Shaping a minibinder against uroporphyrin-III C-methyltransferase

A tryptophan beside an isoleucine marks this site on uroporphyrin-III C-methyltransferase, forming a hydrophobic patch in a loop with arginines and lysines nearby. Facing it is a 74-residue minibinder, which reaches the target through its first and third helices. Every structure and binding outcome here is computed, and none comes from an assay.

Target sequence: MEYVQIKRVYEPPQKADGCRVLVDRIWPRGLSKHDARIDLWMKDIAPSTELRKWFNHDPARWKTFQERYRAELRQLSEKLNELRARAQKERITLVYGAKDTEHNQALVLQNVLMGRKSAH

Starting binder: GGLTEAEWDKFYFEAEFEIDAYEEKRAEAKARGEELDQEAEVRRMAEKIAKKMGLSPEKKEVIKAELRELVELL

Structure prediction before any mutation:
């Protein structure tokens, strides 16, 4: 089983999710804090405002988005180390709101945390 | 009477940037020993987003209520 998984926030929470970490800058539409079961809202690990505005959910920009977000994450070592330390104790589930399950920041963050290279 | 799904998607995209700016403004005010007028800021954000999206006054009130909730969750 993966120590770090990703899951769209609208999928039902499960006990096996472990620590549920929201990695969006804005709260998910239509979910109360009670229903979302978020254990940690880590807004500051999300892509920068400029990067999100540029990406605009455009799959054609996905390769460059991954490269730029990885560069941003190199400057957030304390946040990454916090998540890695938690992953040693329990599973981490990165939750996100984006509809595109193949081109989002949670996937990039999962790969960085697990030491994987970018996917195309 | 509410927004379409496409309108909600565009609203949340725009709101993300306005909420980021609001948080920075609030932190700066707090550092000066001041507090922002939260409702005034919510109205300003709603007006800006509604104008950009071309929303009717009725739909502007819908997004204003949503922005108020989002700000309260911060």
């Amino acid at each position: 089983m993966e120590y770090v998984q990703i899951k769209r926030v609208y999928e039902p929470p499960q006990k096996a999710d472990g620590c549920r970490v929201l990695v969006d800058r804005i709260w998910p539409r239509g979910l109360s804090k009670h229903d979302a079961r978020i254990d940690l809202w880590m807004k500051d690990i999300a892509p920068s405002t400029e990067l999100r505005k540029w990406f605009n959910h455009d799959p054609a920009r996905w390769k460059t988005f991954q490269e730029r977000y990885r560069a941003e994450l190199r400057q957030l070592s304390e946040k990454l180390n916090e998540l890695r330390a938690r992953a040693q104790k329990e599973r981490i589930t990165l939750v996100y709101g984006a509809k595109d399950t193949e081109h989002n920041q949670a996937l990039v963050l999962q790969n960085v945390l697990m030491g994987r290279k970018s996917a195309h | 009477g509410g927004l379409t799904e496409a309108e909600w998607d565009k609203f949340y995209f725009e709101a993300e940037f306005e909420i980021d700016a609001y948080e920075e403004k609030r932190a700066e005010a707090k550092a000066r020993g001041e507090e922002l007028d939260q409702e005034a800021e919510v109205r300003r954000m709603a007006e800006k987003i509604a104008k950009k999206m071309g929303l009717s006054p009725e739909k502007k009130e819908v997004i204003k209520a949503e922005l108020r909730e989002l700000v309260e969750l911060l």

Each round makes one or more swaps in the parent, meaning the best binder so far.

The binder's Asp9, in helix 1, forms a salt bridge with target Lys99, while its Leu70, in helix 3, rests against target Ile26 and Trp27. Does Asp9Asn + Leu70Arg outperform the parent at binding? No, it is predicted to underperform badly, and the parent stays. The variant cannot be placed reliably on the target. Losing a salt bridge and putting a charge on the hydrophobic patch could both contribute.

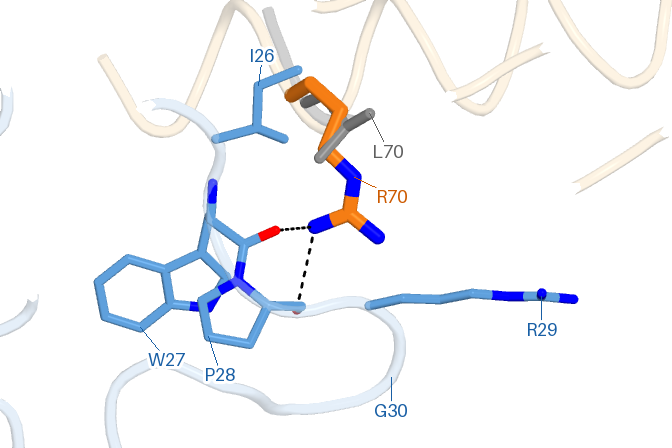
Leu70Arg, with the old side chain in gray, the new one in orange, and target Ile26, Trp27 and Arg29 among the residues in blue. Here and below, any dashes link polar atoms that lie close in one sampled model; the text goes by what most predictions agree on, which may be fewer bonds.

Leu73, in the binder's helix 3, touches target Trp27 and Lys33. Would the binder bind better or worse after Leu73Phe? Worse, the prediction says, so leucine remains. Phenylalanine touches the same two residues, and the contacts do not explain the drop.

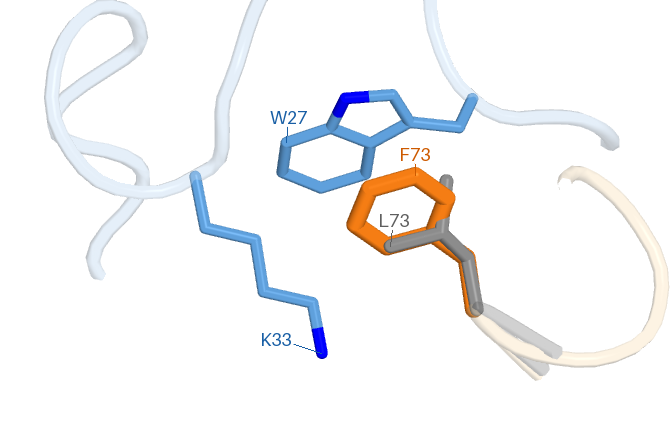
Leu73Phe beside target Trp27 and Lys33.

In helix 1, binder Phe13 lies against target Lys53 and Asn56, while binder Leu70 covers the hydrophobic patch. If we make Phe13Thr + Leu70Phe, do we lose affinity? Yes, predicted affinity falls steeply, and both swaps are dropped. No dependable bound arrangement emerges. Threonine may offer too little packing or weaken the helix, and phenylalanine may crowd the patch, but the effects cannot be separated.

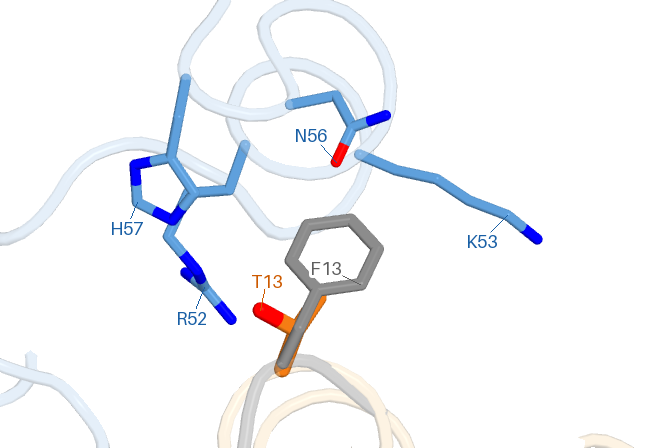
Phe13Thr, overlaid on the parent's pose, near target Arg52, Lys53, Asn56 and His57.

Glu23, in the binder's helix 1, makes a salt bridge with target Lys43. How should Glu23Trp rank against the parent? Below it in predicted binding, so glutamate stays. The tryptophan leans on target Trp41 and Lys43. Binder Asp20 picks up a salt bridge to that lysine and binder Glu16 a hydrogen bond to target Thr49, while binder Phe17 loses target Lys53. The new contacts apparently do not repay the loss of the original ones.

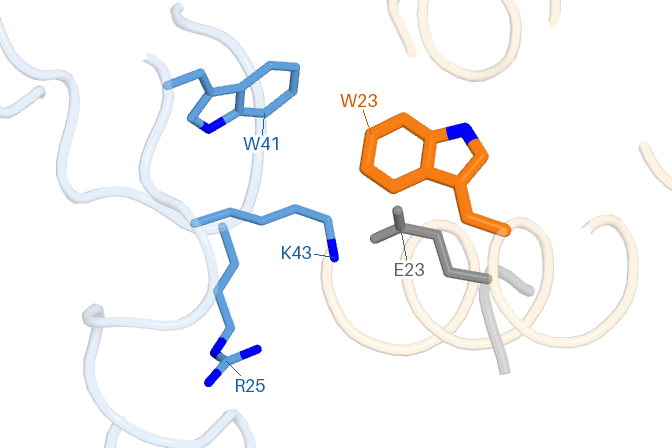
Glu23Trp with target Arg25, Trp41 and Lys43.

Binder Glu16, midway along helix 1, lies against target Arg52 and pairs with its charge. What is the binding verdict on Glu16Trp? Strongly unfavorable, with much weaker predicted binding, and the swap is discarded. The variant finds no convincing position on the target, perhaps because the bulky indole ring has no room here.

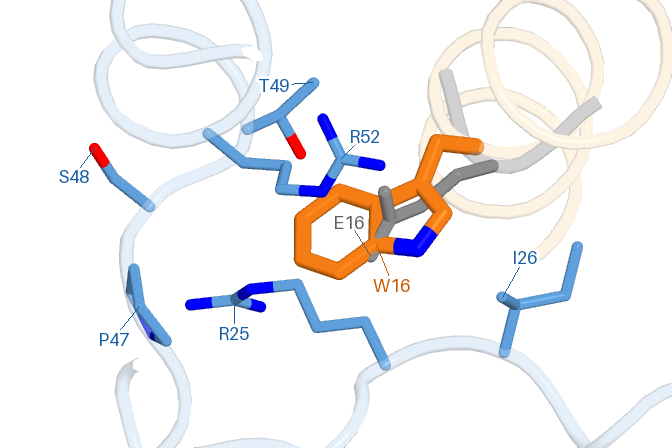
Glu16Trp among target Arg25, Ile26, Thr49 and Arg52.

Binder Tyr12, in helix 1, touches target Ile26 and Arg29, whereas binder Glu69, in helix 3, has no lasting target contact. How does Tyr12Arg + Glu69Arg change binding? It boosts predicted binding, and this variant becomes the parent. Arg12 still touches target Ile26 and hydrogen bonds to the backbone of Ile26 and Trp27. Arg69 bonds to the backbone of target Pro28 and Leu31, and binder Ile19 gains contact with target Ile26. Arginine is a long hydrogen-bond donor, so it probably suits the loop's carbonyl oxygens despite the positive charges nearby. Neither swap can take the credit alone.

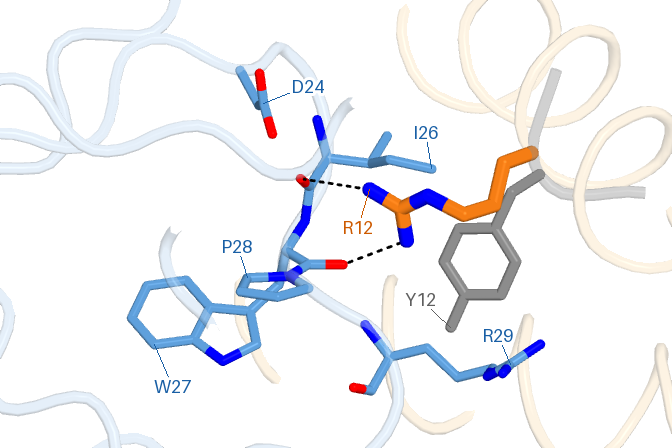
Tyr12Arg beside target Asp24, Ile26, Trp27, Pro28 and Arg29.

Binder Phe13 still rests on target Lys53 and Asn56. Does Phe13Leu outperform the parent? Yes, it is predicted to bind better, and it is carried forward. Leucine contacts target Arg52 and Lys53, and binder Phe17 now reaches target Glu50. Binder Glu16 gains packing and a hydrogen bond at target Thr49, while binder Asp20 loses its bond there. A smaller hydrophobic side chain may let helix 1 settle more comfortably against the target's helix.

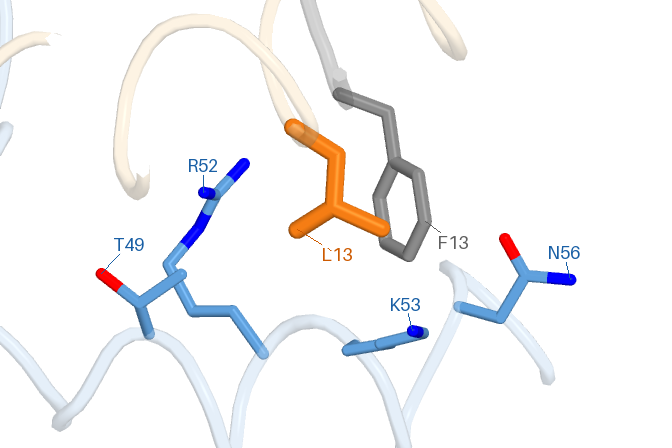
Phe13Leu with target Thr49, Arg52, Lys53 and Asn56.

Binder Glu16 now touches target Arg25, Ile26, Thr49 and Arg52, with a hydrogen bond to Thr49 and a salt bridge to Arg52. The binder's terminal Leu74 only grazes target Trp41 and Lys43. Would binding be better or worse after Glu16Gln + Leu74Met? Neither: it is expected to be similar, and the parent stays. Gln16 hydrogen bonds to target Thr49 and Arg52, and Met74 remains peripheral. Binder Asp20 regains its bond to target Thr49, while binder Arg12 loses its bond to target Ile26. This suggests that the charge at position 16 is dispensable.

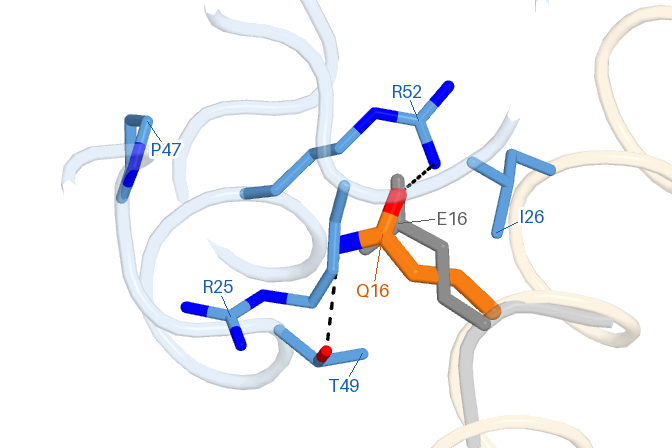
Glu16Gln among target Arg25, Ile26, Pro47, Thr49 and Arg52.

Glu66, in the binder's helix 3, only brushes target Arg29. If we make Glu66Gln, do we lose affinity? Yes, computed affinity falls sharply, so glutamate is kept. Glutamine makes the same faint contact, but binder Arg12 loses both bonds to the loop backbone, and target Thr49 bonds to binder Asp20 in place of Glu16. The negative charge may help position the nearby arginines, which would let a residue matter while hardly touching the target.

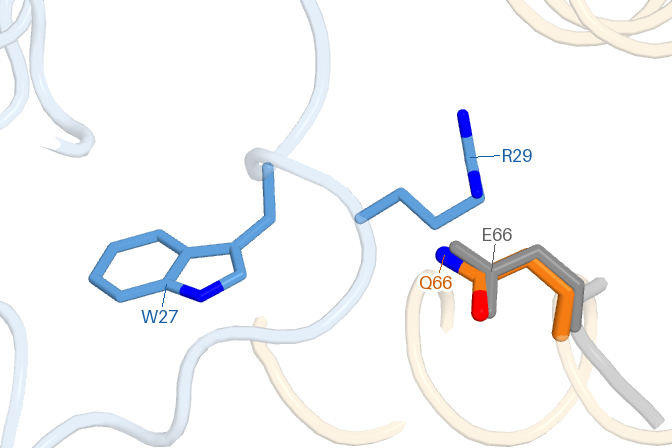
Glu66Gln near target Trp27 and Arg29.

Binder Leu70 sits on target Ile26 and Trp27, and binder Leu73 on target Trp27 and Lys33. Where should Leu70Tyr + Leu73Arg rank against the parent? Far below it in modelled binding, and neither swap survives. Tyr70 keeps both partners, but Arg73 loses target Lys33, and binder Arg69 loses both backbone bonds. Extra bulk, or repulsion from the lysine, may shift helix 3 out of place.

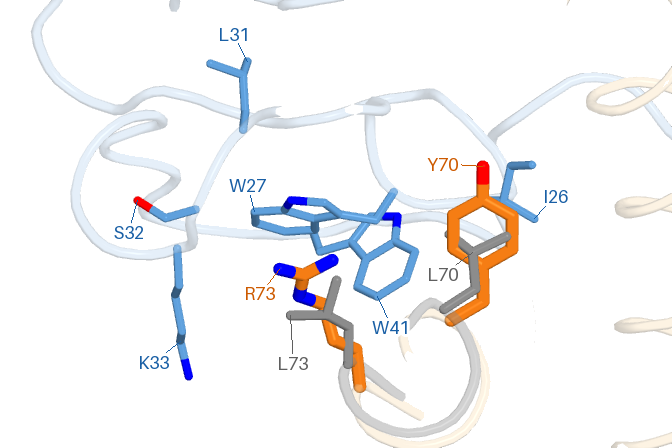
Leu70Tyr + Leu73Arg with target Ile26, Trp27, Leu31, Lys33 and Trp41.

Along helix 1, binder Leu13 touches target Arg52 and Lys53, and binder Glu16 sits among target Arg25, Ile26, Thr49 and Arg52. Binder Glu24 has no regular target partner. What is the verdict on Leu13Met + Glu16Ala + Glu24Lys? Favorable: predicted binding is stronger, and all three swaps enter the parent. Met13 keeps leucine's partners, Ala16 just skims target Ile26 and Thr49, and Lys24 finds no steady partner. Binder Asp20 recovers its hydrogen bond to target Thr49. Alanine favors helices and may spare the cost of burying a charge, though no single swap is isolated.

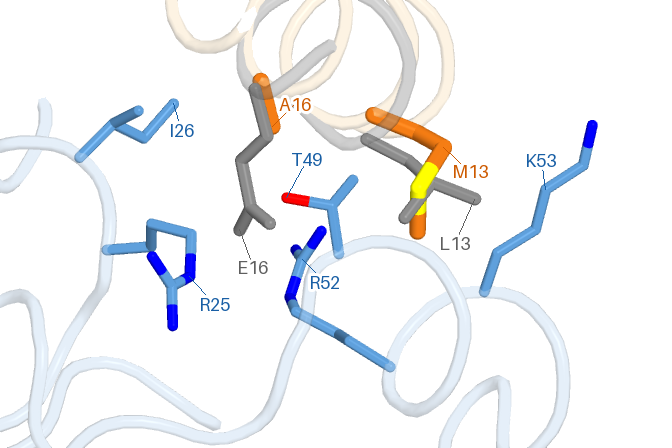
Leu13Met + Glu16Ala facing target Arg25, Ile26, Thr49, Arg52 and Lys53.

Binder Arg12 now touches target Ile26 and bonds to the Trp27 backbone, while binder Ala16 scarcely reaches target Ile26 and Thr49. What does Arg12Trp + Ala16Met do to binding? It erodes predicted binding, and the parent stands. Trp12, Met16 and binder Ile19 all press on target Ile26, and Met16 also meets target Arg52, but the backbone bond is gone. Added hydrophobic contact may be a poor trade for that bond, or methionine may crowd its position.

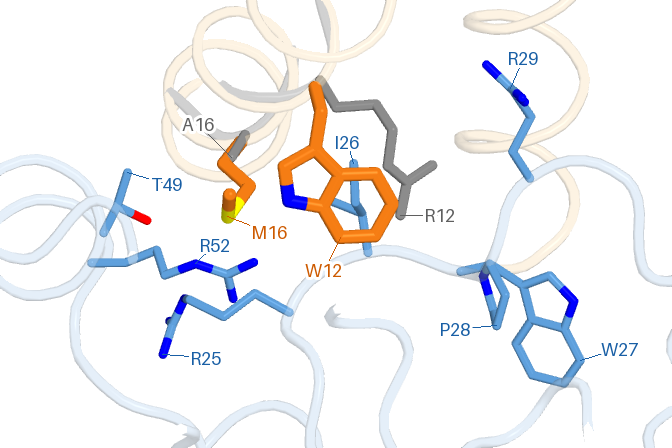
Arg12Trp + Ala16Met near target Ile26, Trp27, Arg29, Thr49 and Arg52.

Binder Leu73 still lies against target Trp27 and Lys33. Does Leu73Phe, made in the present parent, outperform it? No, they are predicted to perform alike, and leucine stays. The ring keeps both partners, and binder Ile19 gains contact with target Ile26. The same swap hurt the starting design, so its cost seems to depend on the rest of the interface.

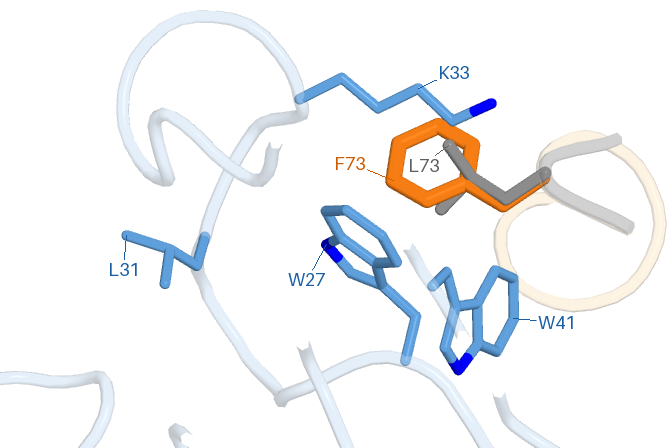
Leu73Phe with target Trp27, Leu31, Lys33 and Trp41.

Binder Trp8, in helix 1, lies against target Arg29, and binder Arg12 holds target Ile26 and the Trp27 backbone. Would the binder fare better or worse after Trp8Tyr + Arg12Trp? Much worse in predicted binding, so both are set aside. Both new rings touch target Arg29, and Trp12 also meets target Ile26. However, binder positions 12 and 69 lose their bonds to the loop backbone, and binder Glu5 loses a salt bridge to target Lys99. Packing alone probably cannot replace this polar network.

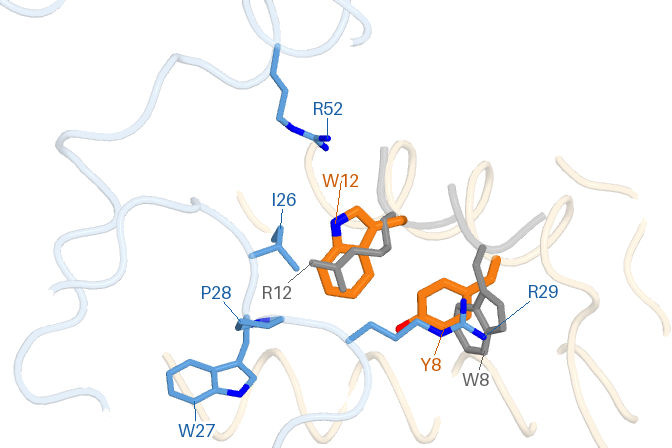
Trp8Tyr + Arg12Trp beside target Ile26, Trp27, Pro28, Arg29 and Arg52.

Binder Arg12 and Leu70 both engage target Ile26 and Trp27, while binder Phe17, in helix 1, spans target Thr49, Glu50 and Lys53. If we make Arg12Met + Phe17Asn + Leu70Asp, do we lose affinity? Yes, predicted affinity falls a long way, and the parent is unchanged. Met12 touches target Ile26 without a backbone bond, and Asn17 hardly reaches the target. Asp70 stays on the patch and bonds to the target's Trp27 backbone. Binder residues 66, 73 and 74 gain packing, but binder Met13 loses target Arg52 and binder Arg69 its bond to target Pro28. Lost aromatic packing, lost arginine bonds and a charge on the patch are all plausible causes.

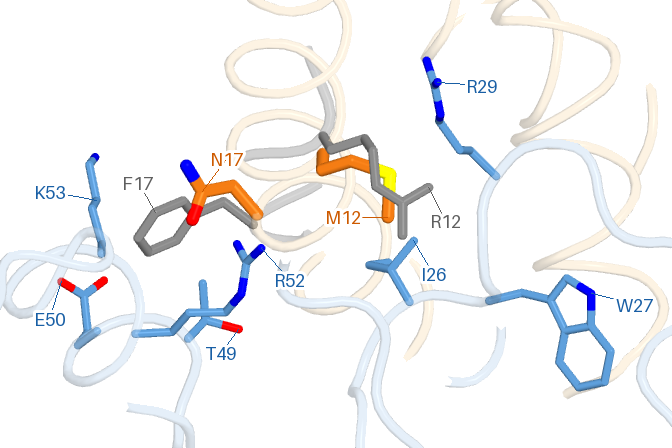
Arg12Met + Phe17Asn with target Ile26, Trp27, Thr49, Glu50 and Lys53.

Asp20, in the binder's helix 1, hydrogen bonds to target Thr49. How should Asp20Tyr rank against the parent? Far below it in predicted binding, so aspartate stays. No trustworthy complex emerges. A large ring probably fits poorly where a short, acidic hydrogen-bond acceptor sat.

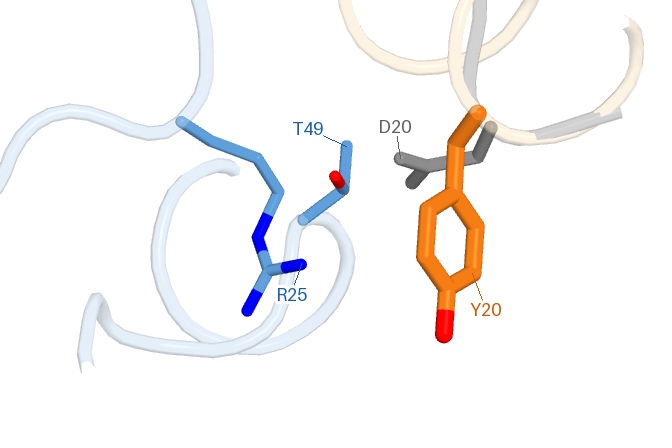
Asp20Tyr, overlaid on the parent's pose, near target Arg25 and Thr49.

The best design overall is the parent produced in round eleven. It differs from the start by Tyr12Arg + Phe13Met + Glu16Ala + Glu24Lys + Glu69Arg and is predicted to bind far better, with a confidently modelled interface.

Final binder: GGLTEAEWDKFRMEAAFEIDAYEKKRAEAKARGEELDQEAEVRRMAEKIAKKMGLSPEKKEVIKAELRRLVELL

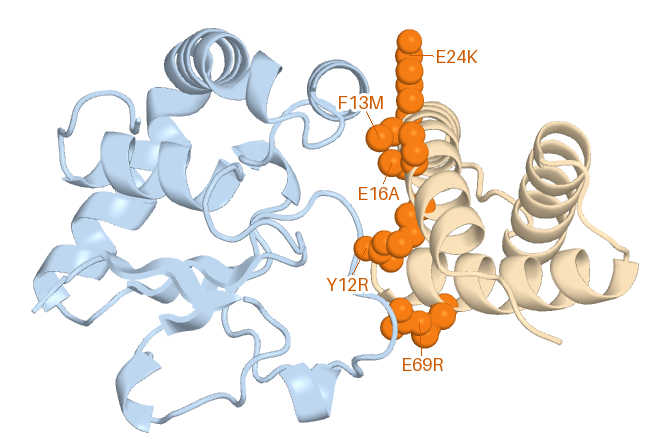
The whole final complex, with the target in pale blue, the binder in pale orange and the side chains that differ from the start as orange spheres.

The predictions favor a binder that holds the target's Trp27 loop by both its backbone and its side chains. Arginines at binder positions 12 and 69 supply the backbone hydrogen bonds, apparently supported by glutamate at 66. Leucines at 70 and 73 cover the hydrophobic patch, and binder Trp8 lies against target Arg29. Facing the target's helix, they favor leucine or methionine at binder position 13 and retain phenylalanine at 17, with alanine sufficient at 16. Acidic binder residues complete the interface: Asp20 bonds to target Thr49, Glu23 pairs with target Lys43, and Glu5 with target Arg29 and Lys99.

The predictions argue against large aromatic side chains at binder positions 16, 20 and 23 and against neutralizing Glu66, and phenylalanine at 73 brings no gain. Every variant that replaces binder Arg12 or Leu70 is also predicted to bind worse, although each carries other swaps that may share the blame.